# Editing a minibinder against a SnoaL-like protein

The target was a SnoaL-like domain-containing protein from Flavobacteriales.

Target sequence: MTNKEIILEIYQNDGLRNRDFLNEVLLPQFEMEWQSSSDLTILDKNQILNLADELKGNYATSNIDINYLIEEENKICIAYKHFATTIENTRDFQLIARFITIWEFENGKILKGYQISKPT

Starting binder sequence: DVESLIGFINMVRSRYEARVEYARSRGDKEIERKVLLLELDFLERQRRKVREAGYSPEAREILLSFLEGAMKEVRERLS

Predicted structure:
């Protein structure tokens, strides 16, 4: 898979909630720096895999609306909206947050993530 | 390590807390309670993992103290 195909699998084919897929495409030394409104968090590969499982268990539906996708060399920047219905409230399709994420690749695998999010 | 796991737990908690606030803003006390119970279940699952993992006694005490404090906070909001 190309770097772009990996990113599209993550965001268009529910790859964010797929532990096995993420395990295949993330390098062992992967880290994500994630700035939310309140906190800066550094997540390693295992924590991203555990987060995928948490998201799978907590959302009945999960959809990504891509606003921009820009590829430059070994980096892909994606700006998107995350919509979901939660398991406790399946009638309300909610905008969860807006994201800008930069994914850095090494040899066809993901080495690093840099993410800013703004929840609604 | 200890700091990394605490960071992860707090990040996941913040997602539950946003759902609590959404339910509260809509006046839906039943959904608010359901989300608090889900958050408590998450914390209980992390506590079990910490007890079963091979942490040093010092690291385990720090992690369990953190989790028990977080669980107490959530339980008080359920009362």
């Amino acid at each position: 898979m190309t770097n772009k195909e990996i990113i599209l699998e993550i965001y268009q084919n529910d790859g964010l909630r797929n532990r096995d897929f993420l395990n295949e495409v993330l390098l062992p030394q992967f880290e994500m720096e994630w700035q939310s409104s309140s906190d800066l968090t550094i997540l390693d590969k295992n924590q991203i895999l555990n987060l995928a499982d948490e998201l799978k268990g907590n959302y009945a539906t999960s959809n990504i609306d891509i606003n921009y996708l820009i590829e430059e060399e070994n980096k892909i920047c994606i700006a998107y909206k995350h919509f979901a219905t939660t398991i406790e409230n399946t009638r309300d399709f909610q905008l969860i947050a807006r994201f800008i994420t930069i994914w850095e690749f090494e040899n066809g695998k993901i080495l690093k993530g840099y993410q800013i999010s703004k929840p609604t | 390590d200890v700091e990394s796991l605490i960071g992860f737990i707090n990040m996941v908690r913040s997602r539950y807390e946003a759902r609590v606030e959404y339910a509260r803003s809509r006046g839906d006390k039943e959904i608010e309670r359901k989300v608090l119970l889900l958050e408590l279940d998450f914390l209980e699952r992390q506590r079990r993992k910490v007890r079963e993992a091979g942490y040093s006694p010092e690291a385990r005490e720090i992690l369990l103290s953190f989790l028990e404090g977080a669980m107490k906070e959530v339980r008080e909001r359920l009362s």

All structures here, and the binding outcomes drawn from them, were computed rather than measured.

## Round 1: Q46N

Q46N shortened Gln46, a residue on the binder's second helix that only grazed target Glu54. The variant's predicted grip on the target neither tightened nor loosened. Asn46 made no steady contact, and binder Ile31 lost its contact with target Asn89. Gln46 probably had little to contribute, and the starting design was retained.

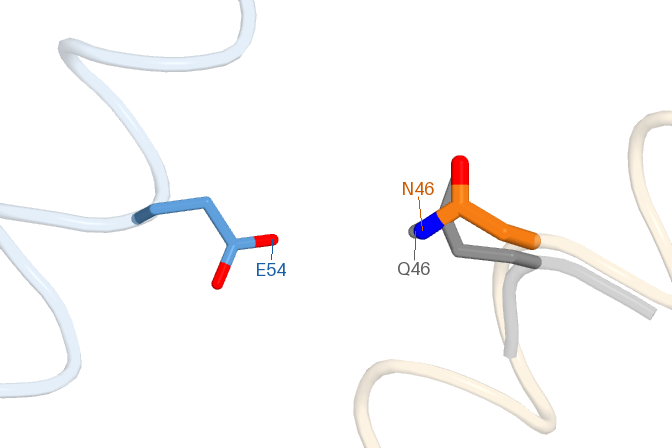
Q46N near target Glu54, with the old side chain in gray, the new one in orange and the target residue in blue. Each close-up shows one of several predicted models, with close polar atoms joined by dashes; only those that persist from model to model count as bonds in the text.

## Round 2: V35N

V35N put a polar amide in place of second-helix Val35, which rested against target Glu88. Relative to the starting design, this made a far poorer predicted binder, and the edit was dropped. The variant could not be placed reliably on the target, so its contacts were unknown. A nonpolar side chain may better suit the hydrocarbon stem of Glu88.

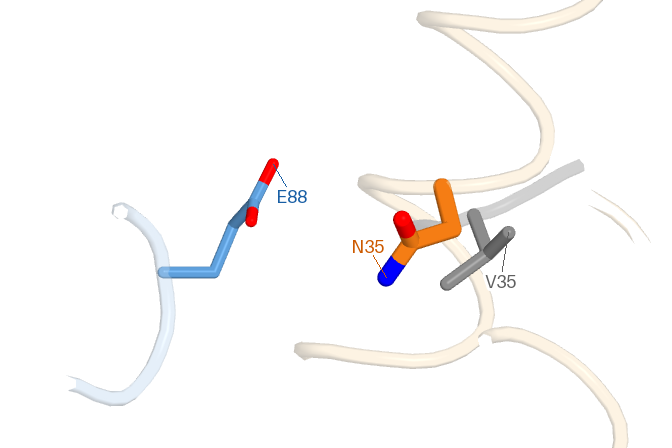
V35N beside target Glu88.

## Round 3: S4R+F8Y

Both edits lay on the binder's first helix. Ser4 had hydrogen-bonded to target Gln47, while Phe8 lay against target Leu43, Gln47, Asn50 and Leu51. The computed verdict was improved binding, and S4R+F8Y became the best design so far.

Arg4 kept a backbone hydrogen bond to Gln47 and added a salt bridge to target Glu31. Tyr8 retained the ring's contacts except for Asn50. The new charge pair was a plausible source of the gain, but neither edit was tested alone.

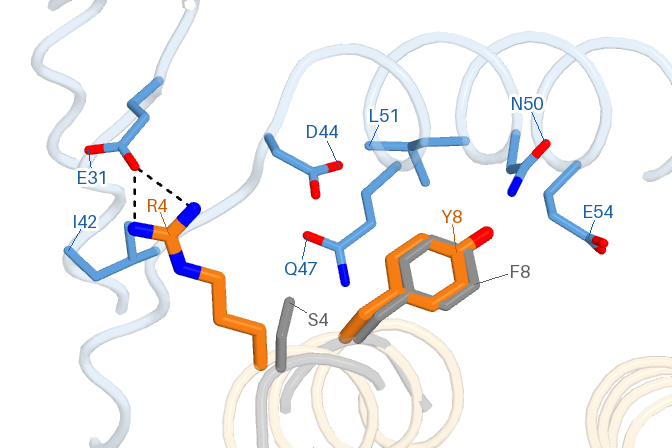
S4R+F8Y among target residues including Glu31, Gln47, Asn50 and Leu51.

## Round 4: R19S

R19S replaced first-helix Arg19, which hydrogen-bonded to target Asn58, lay against Asn58 and Thr86, and formed a salt bridge with Glu88. Binding was expected to be weaker than that of the best design so far, so Arg19 stayed.

Ser19 hydrogen-bonded to Glu88, but the binder shifted. Its Arg15 lost a hydrogen bond to target Tyr59, and its Lys34 came away from target Glu88. Serine probably lacked the reach and charge to link the target's helix at Asn58 with its loop at Glu88.

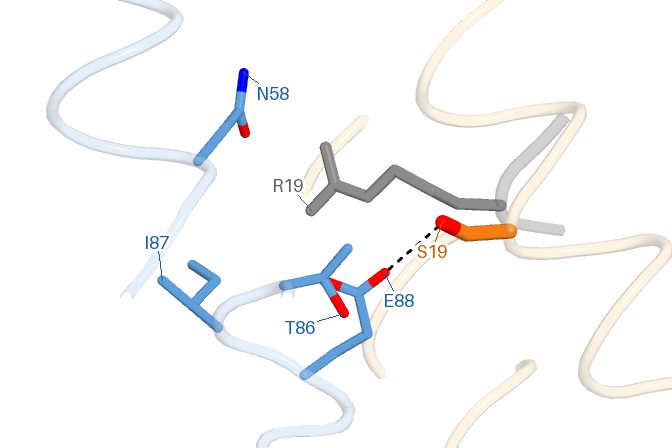
R19S with target Asn58, Thr86, Ile87 and Glu88.

## Round 5: M11L

M11L exchanged flexible methionine for branched leucine on the first helix, where Met11 touched a hydrophobic patch of target Trp34, Leu43 and Leu51. In silico, the edit raised predicted affinity, and it was carried forward with S4R+F8Y.

Leu11 packed only against Trp34 in this model, and binder Arg15 lost its hydrogen bond to target Tyr59, so the contacts did not explain the gain. Leucine may have given up less freedom of movement on binding.

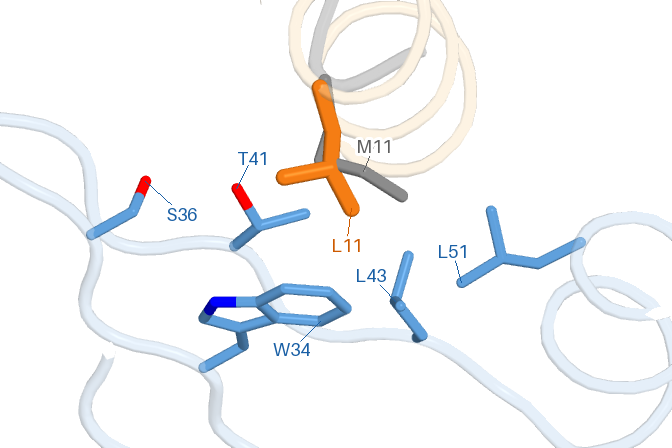
M11L with target residues including Trp34, Leu43 and Leu51.

## Round 6: I31K

I31K introduced a positive charge at second-helix Ile31, which leaned on target Glu88. Modelled binding remained comparable, and the edit was not kept. Lys31 touched and hydrogen-bonded to target Asn89 instead of pairing with Glu88, apparently trading one loop contact for another of similar value.

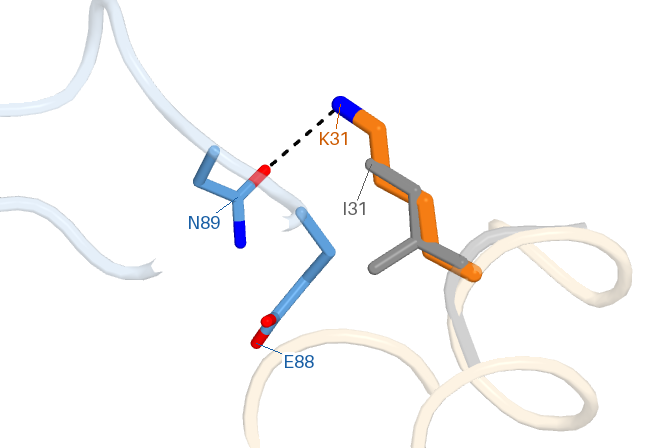
I31K beside target Glu88 and Asn89.

## Round 7: G7Q+R19Y

On the first helix, this pair added a side chain at Gly7, which skimmed target Thr41, and put a ring in place of Arg19, the link to target Asn58, Thr86 and Glu88. The predicted grip loosened sharply, and both edits were discarded.

No dependable bound structure emerged. Tyrosine could not supply arginine's salt bridge, and glutamine may have crowded Thr41, but the two effects could not be separated.

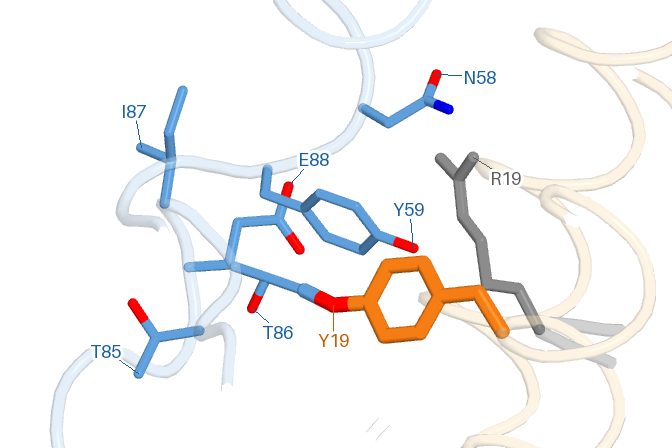
R19Y with target residues including Asn58, Tyr59, Thr86 and Glu88.

## Round 8: L11S+Y22Q

Two first-helix residues changed together: Leu11, which touched target Trp34, and Tyr22, which hydrogen-bonded to target Asp92 and lay against Gln94. Relative to the best design so far, the pair made a much poorer predicted binder and was set aside.

The variant's placement was too uncertain to reveal contacts. A small, polar serine may have left Trp34 uncovered, although this round alone could not divide the loss between the edits.

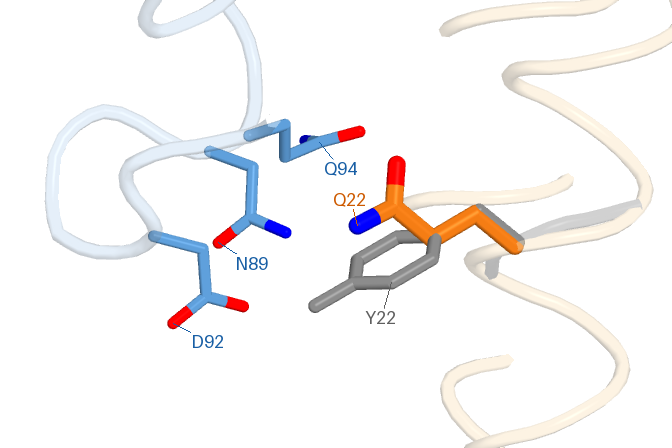
Y22Q near target Asn89, Asp92 and Gln94, with the variant overlaid on the earlier design's pose.

## Round 9: R19H+Y22L

These edits replaced binder Arg19, which engaged target Asn58, Thr86 and Glu88, and binder Tyr22, which met target Asp92 and Gln94. The prediction came back as greatly weakened binding, so neither was kept.

His19 still touched Thr86 and hydrogen-bonded to target Tyr59, but the links to Asn58 and Glu88 were gone. Leu22 hardly reached tyrosine's former partners. Binder Arg4 gained contact with target Ile42, and binder Arg15 regained its hydrogen bond to Tyr59. These additions apparently could not offset the polar contacts lost at the edited sites.

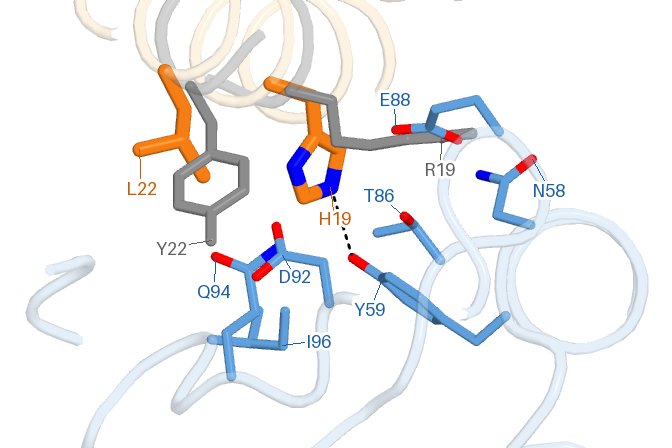
R19H+Y22L with target residues including Asn58, Tyr59, Thr86, Glu88, Asp92 and Gln94.

## Round 10: R26K

R26K preserved the charge but shortened the side chain of first-helix Arg26, which formed a salt bridge with target Asp92. Binding was expected to be on par with that of the best design so far, which stayed unchanged. Lys26 only brushed Asp92, while binder Arg4 picked up target Ile42. The salt bridge seemed to add little, as is common when water competes for charged groups.

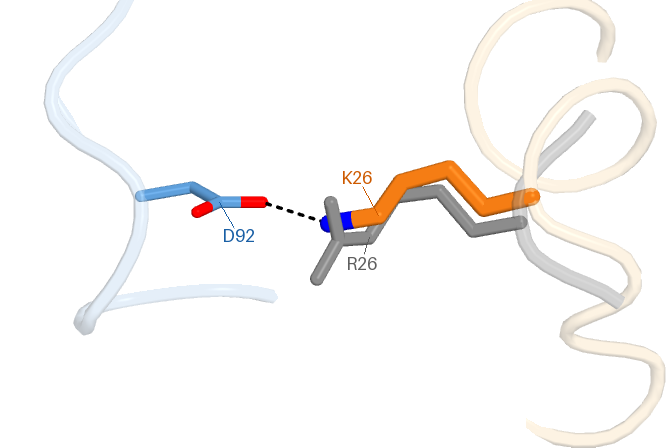
R26K beside target Asp92.

## Round 11: L5A+R19N

This pair shortened two first-helix residues: Leu5, in glancing contact with target Gln47, and Arg19, which spanned target Asn58, Thr86 and Glu88. In silico, it lowered predicted affinity steeply and was rejected.

Ala5 still grazed Gln47, whereas Asn19 only skimmed target Thr86, Glu88 and Gln94. Binder Leu38 gained contact with Glu88. Losing arginine's network was the likelier cause, given R19S, though a contribution from L5A could not be excluded.

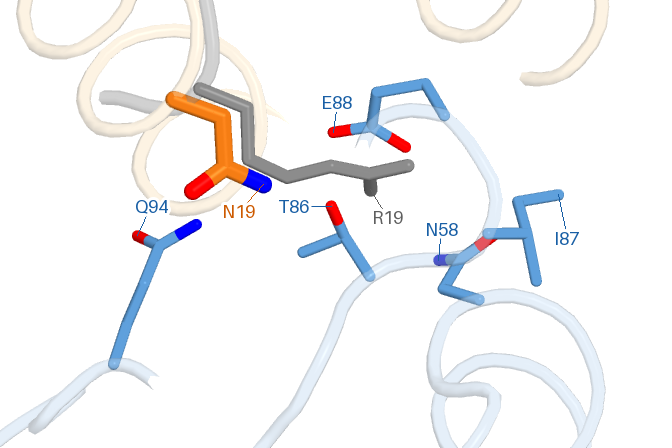
R19N with target Asn58, Thr86, Ile87, Glu88 and Gln94.

## Round 12: Y22G

Y22G removed the whole side chain of binder Tyr22, which hydrogen-bonded to target Asp92 and rested on Gln94. Computed binding stayed about the same, and the edit was not adopted.

Gly22 had no lasting target contact, while binder Arg4 gained one with target Ile42. Tyr22 thus appeared dispensable. This pointed toward L11S and R19H as the costly edits in rounds 8 and 9, although glutamine and leucine need not behave like glycine.

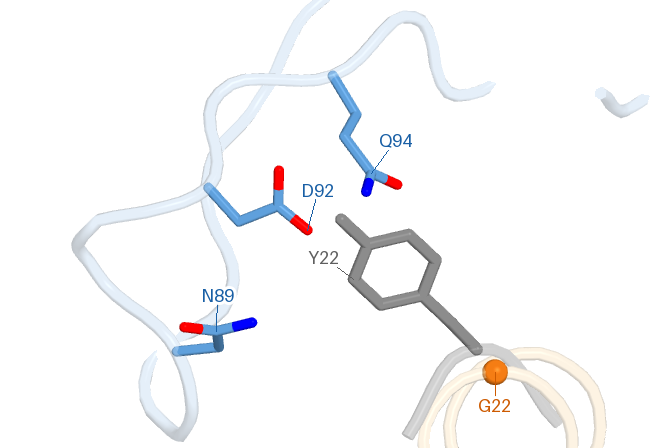
Y22G near target Asn89, Asp92 and Gln94.

## Round 13: Y8H

Y8H placed a smaller, more polar ring at first-helix Tyr8, which lay against target Leu43, Gln47 and Leu51. The modelled grip became far looser, so Tyr8 stayed. His8 kept Leu43 and Gln47 but lost Leu51. Phenylalanine and tyrosine had both reached that leucine, suggesting that the site favored a larger, more hydrophobic ring.

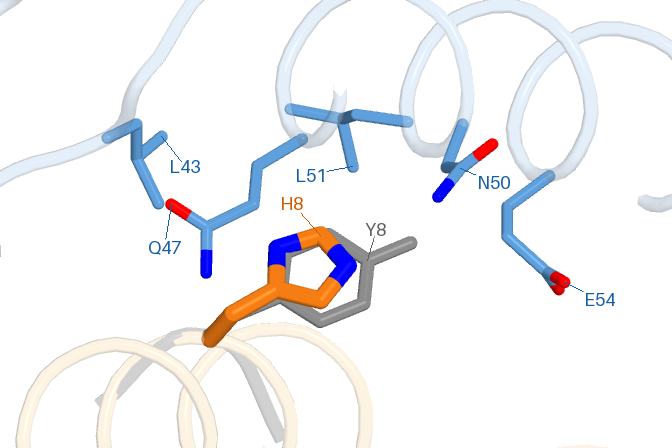
Y8H among target Leu43, Gln47, Asn50, Leu51 and Glu54.

## Round 14: K49Q

K49Q removed the charge from second-helix Lys49, which scarcely reached target Asn50. Relative to the best design so far, the variant was predicted to be an equivalent binder, and it was not carried forward. Gln49 had no stable partner on the target, and binder Arg4 again met target Ile42. Position 49 probably lay too far toward the rim to matter.

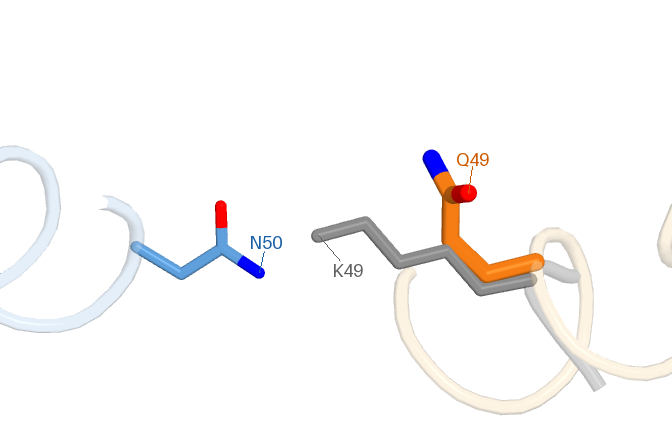
K49Q near target Asn50.

## Round 15: F42Y

F42Y added a hydroxyl to second-helix Phe42, whose ring sat against target Glu54. The computed verdict was weakened binding, and the edit was dropped.

Tyr42 still touched Glu54, but contacts changed elsewhere. Binder Tyr8 exchanged its packing against target Leu51 for a hydrogen bond to that residue's backbone. Binder Arg4 gained target Ile42 but lost its backbone hydrogen bond to target Gln47. The hydroxyl may have indirectly unsettled the first helix.

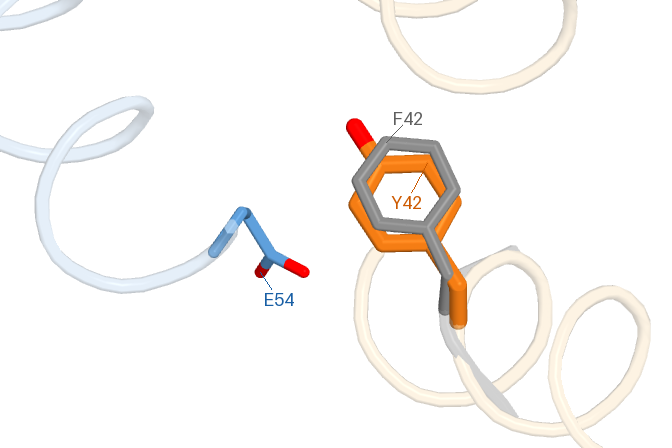
F42Y beside target Glu54.

## Round 16: R15M

R15M put an uncharged side chain at first-helix Arg15, which by then only brushed target Tyr59, Ile96 and Pro119. Binding was expected to be stronger than that of the best design so far, and the edit was kept. Met15 settled against target Trp34 and Leu51, one helical turn from binder Leu11. It probably helped by replacing a poorly paired charge with nonpolar cover for the hydrophobic patch.

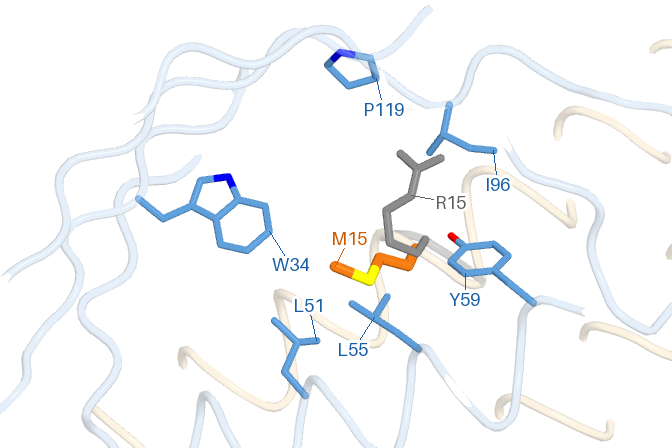
R15M with target Trp34, Leu51, Leu55, Tyr59, Ile96 and Pro119.

## The best design overall

The top-ranked variant carried S4R+F8Y+M11L+R15M. It was predicted to bind far better than the starting design, and its interface was modelled with confidence.

Final sequence: DVERLIGYINLVRSMYEARVEYARSRGDKEIERKVLLLELDFLERQRRKVREAGYSPEAREILLSFLEGAMKEVRERLS

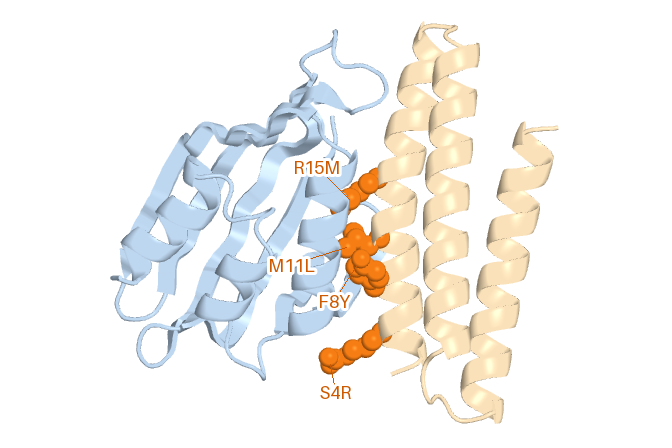
The whole final complex, with the target in pale blue, the binder in pale orange and the side chains that differ from the start as orange spheres.

## What this target wants from a binder

The predictions favored hydrophobic cover for target Trp34, Leu43 and Leu51, supplied by a large aromatic ring at binder position 8, leucine at 11 and methionine at 15. They also favored arginine at 19 to link target Asn58, Thr86 and Glu88, since every variant that replaced it ranked lower. Arginine at 4, facing target Glu31, was supported only in combination with F8Y. On the binder's second helix, valine was preferred at 35 and phenylalanine at 42.

Binder positions 22, 26, 31, 46 and 49 tolerated the single edits tried, even where a hydrogen bond or salt bridge disappeared. The predictions argued against giving up Arg19 or adding polarity at the main packing sites, as with histidine at 8, asparagine at 35, tyrosine at 42 and probably serine at 11.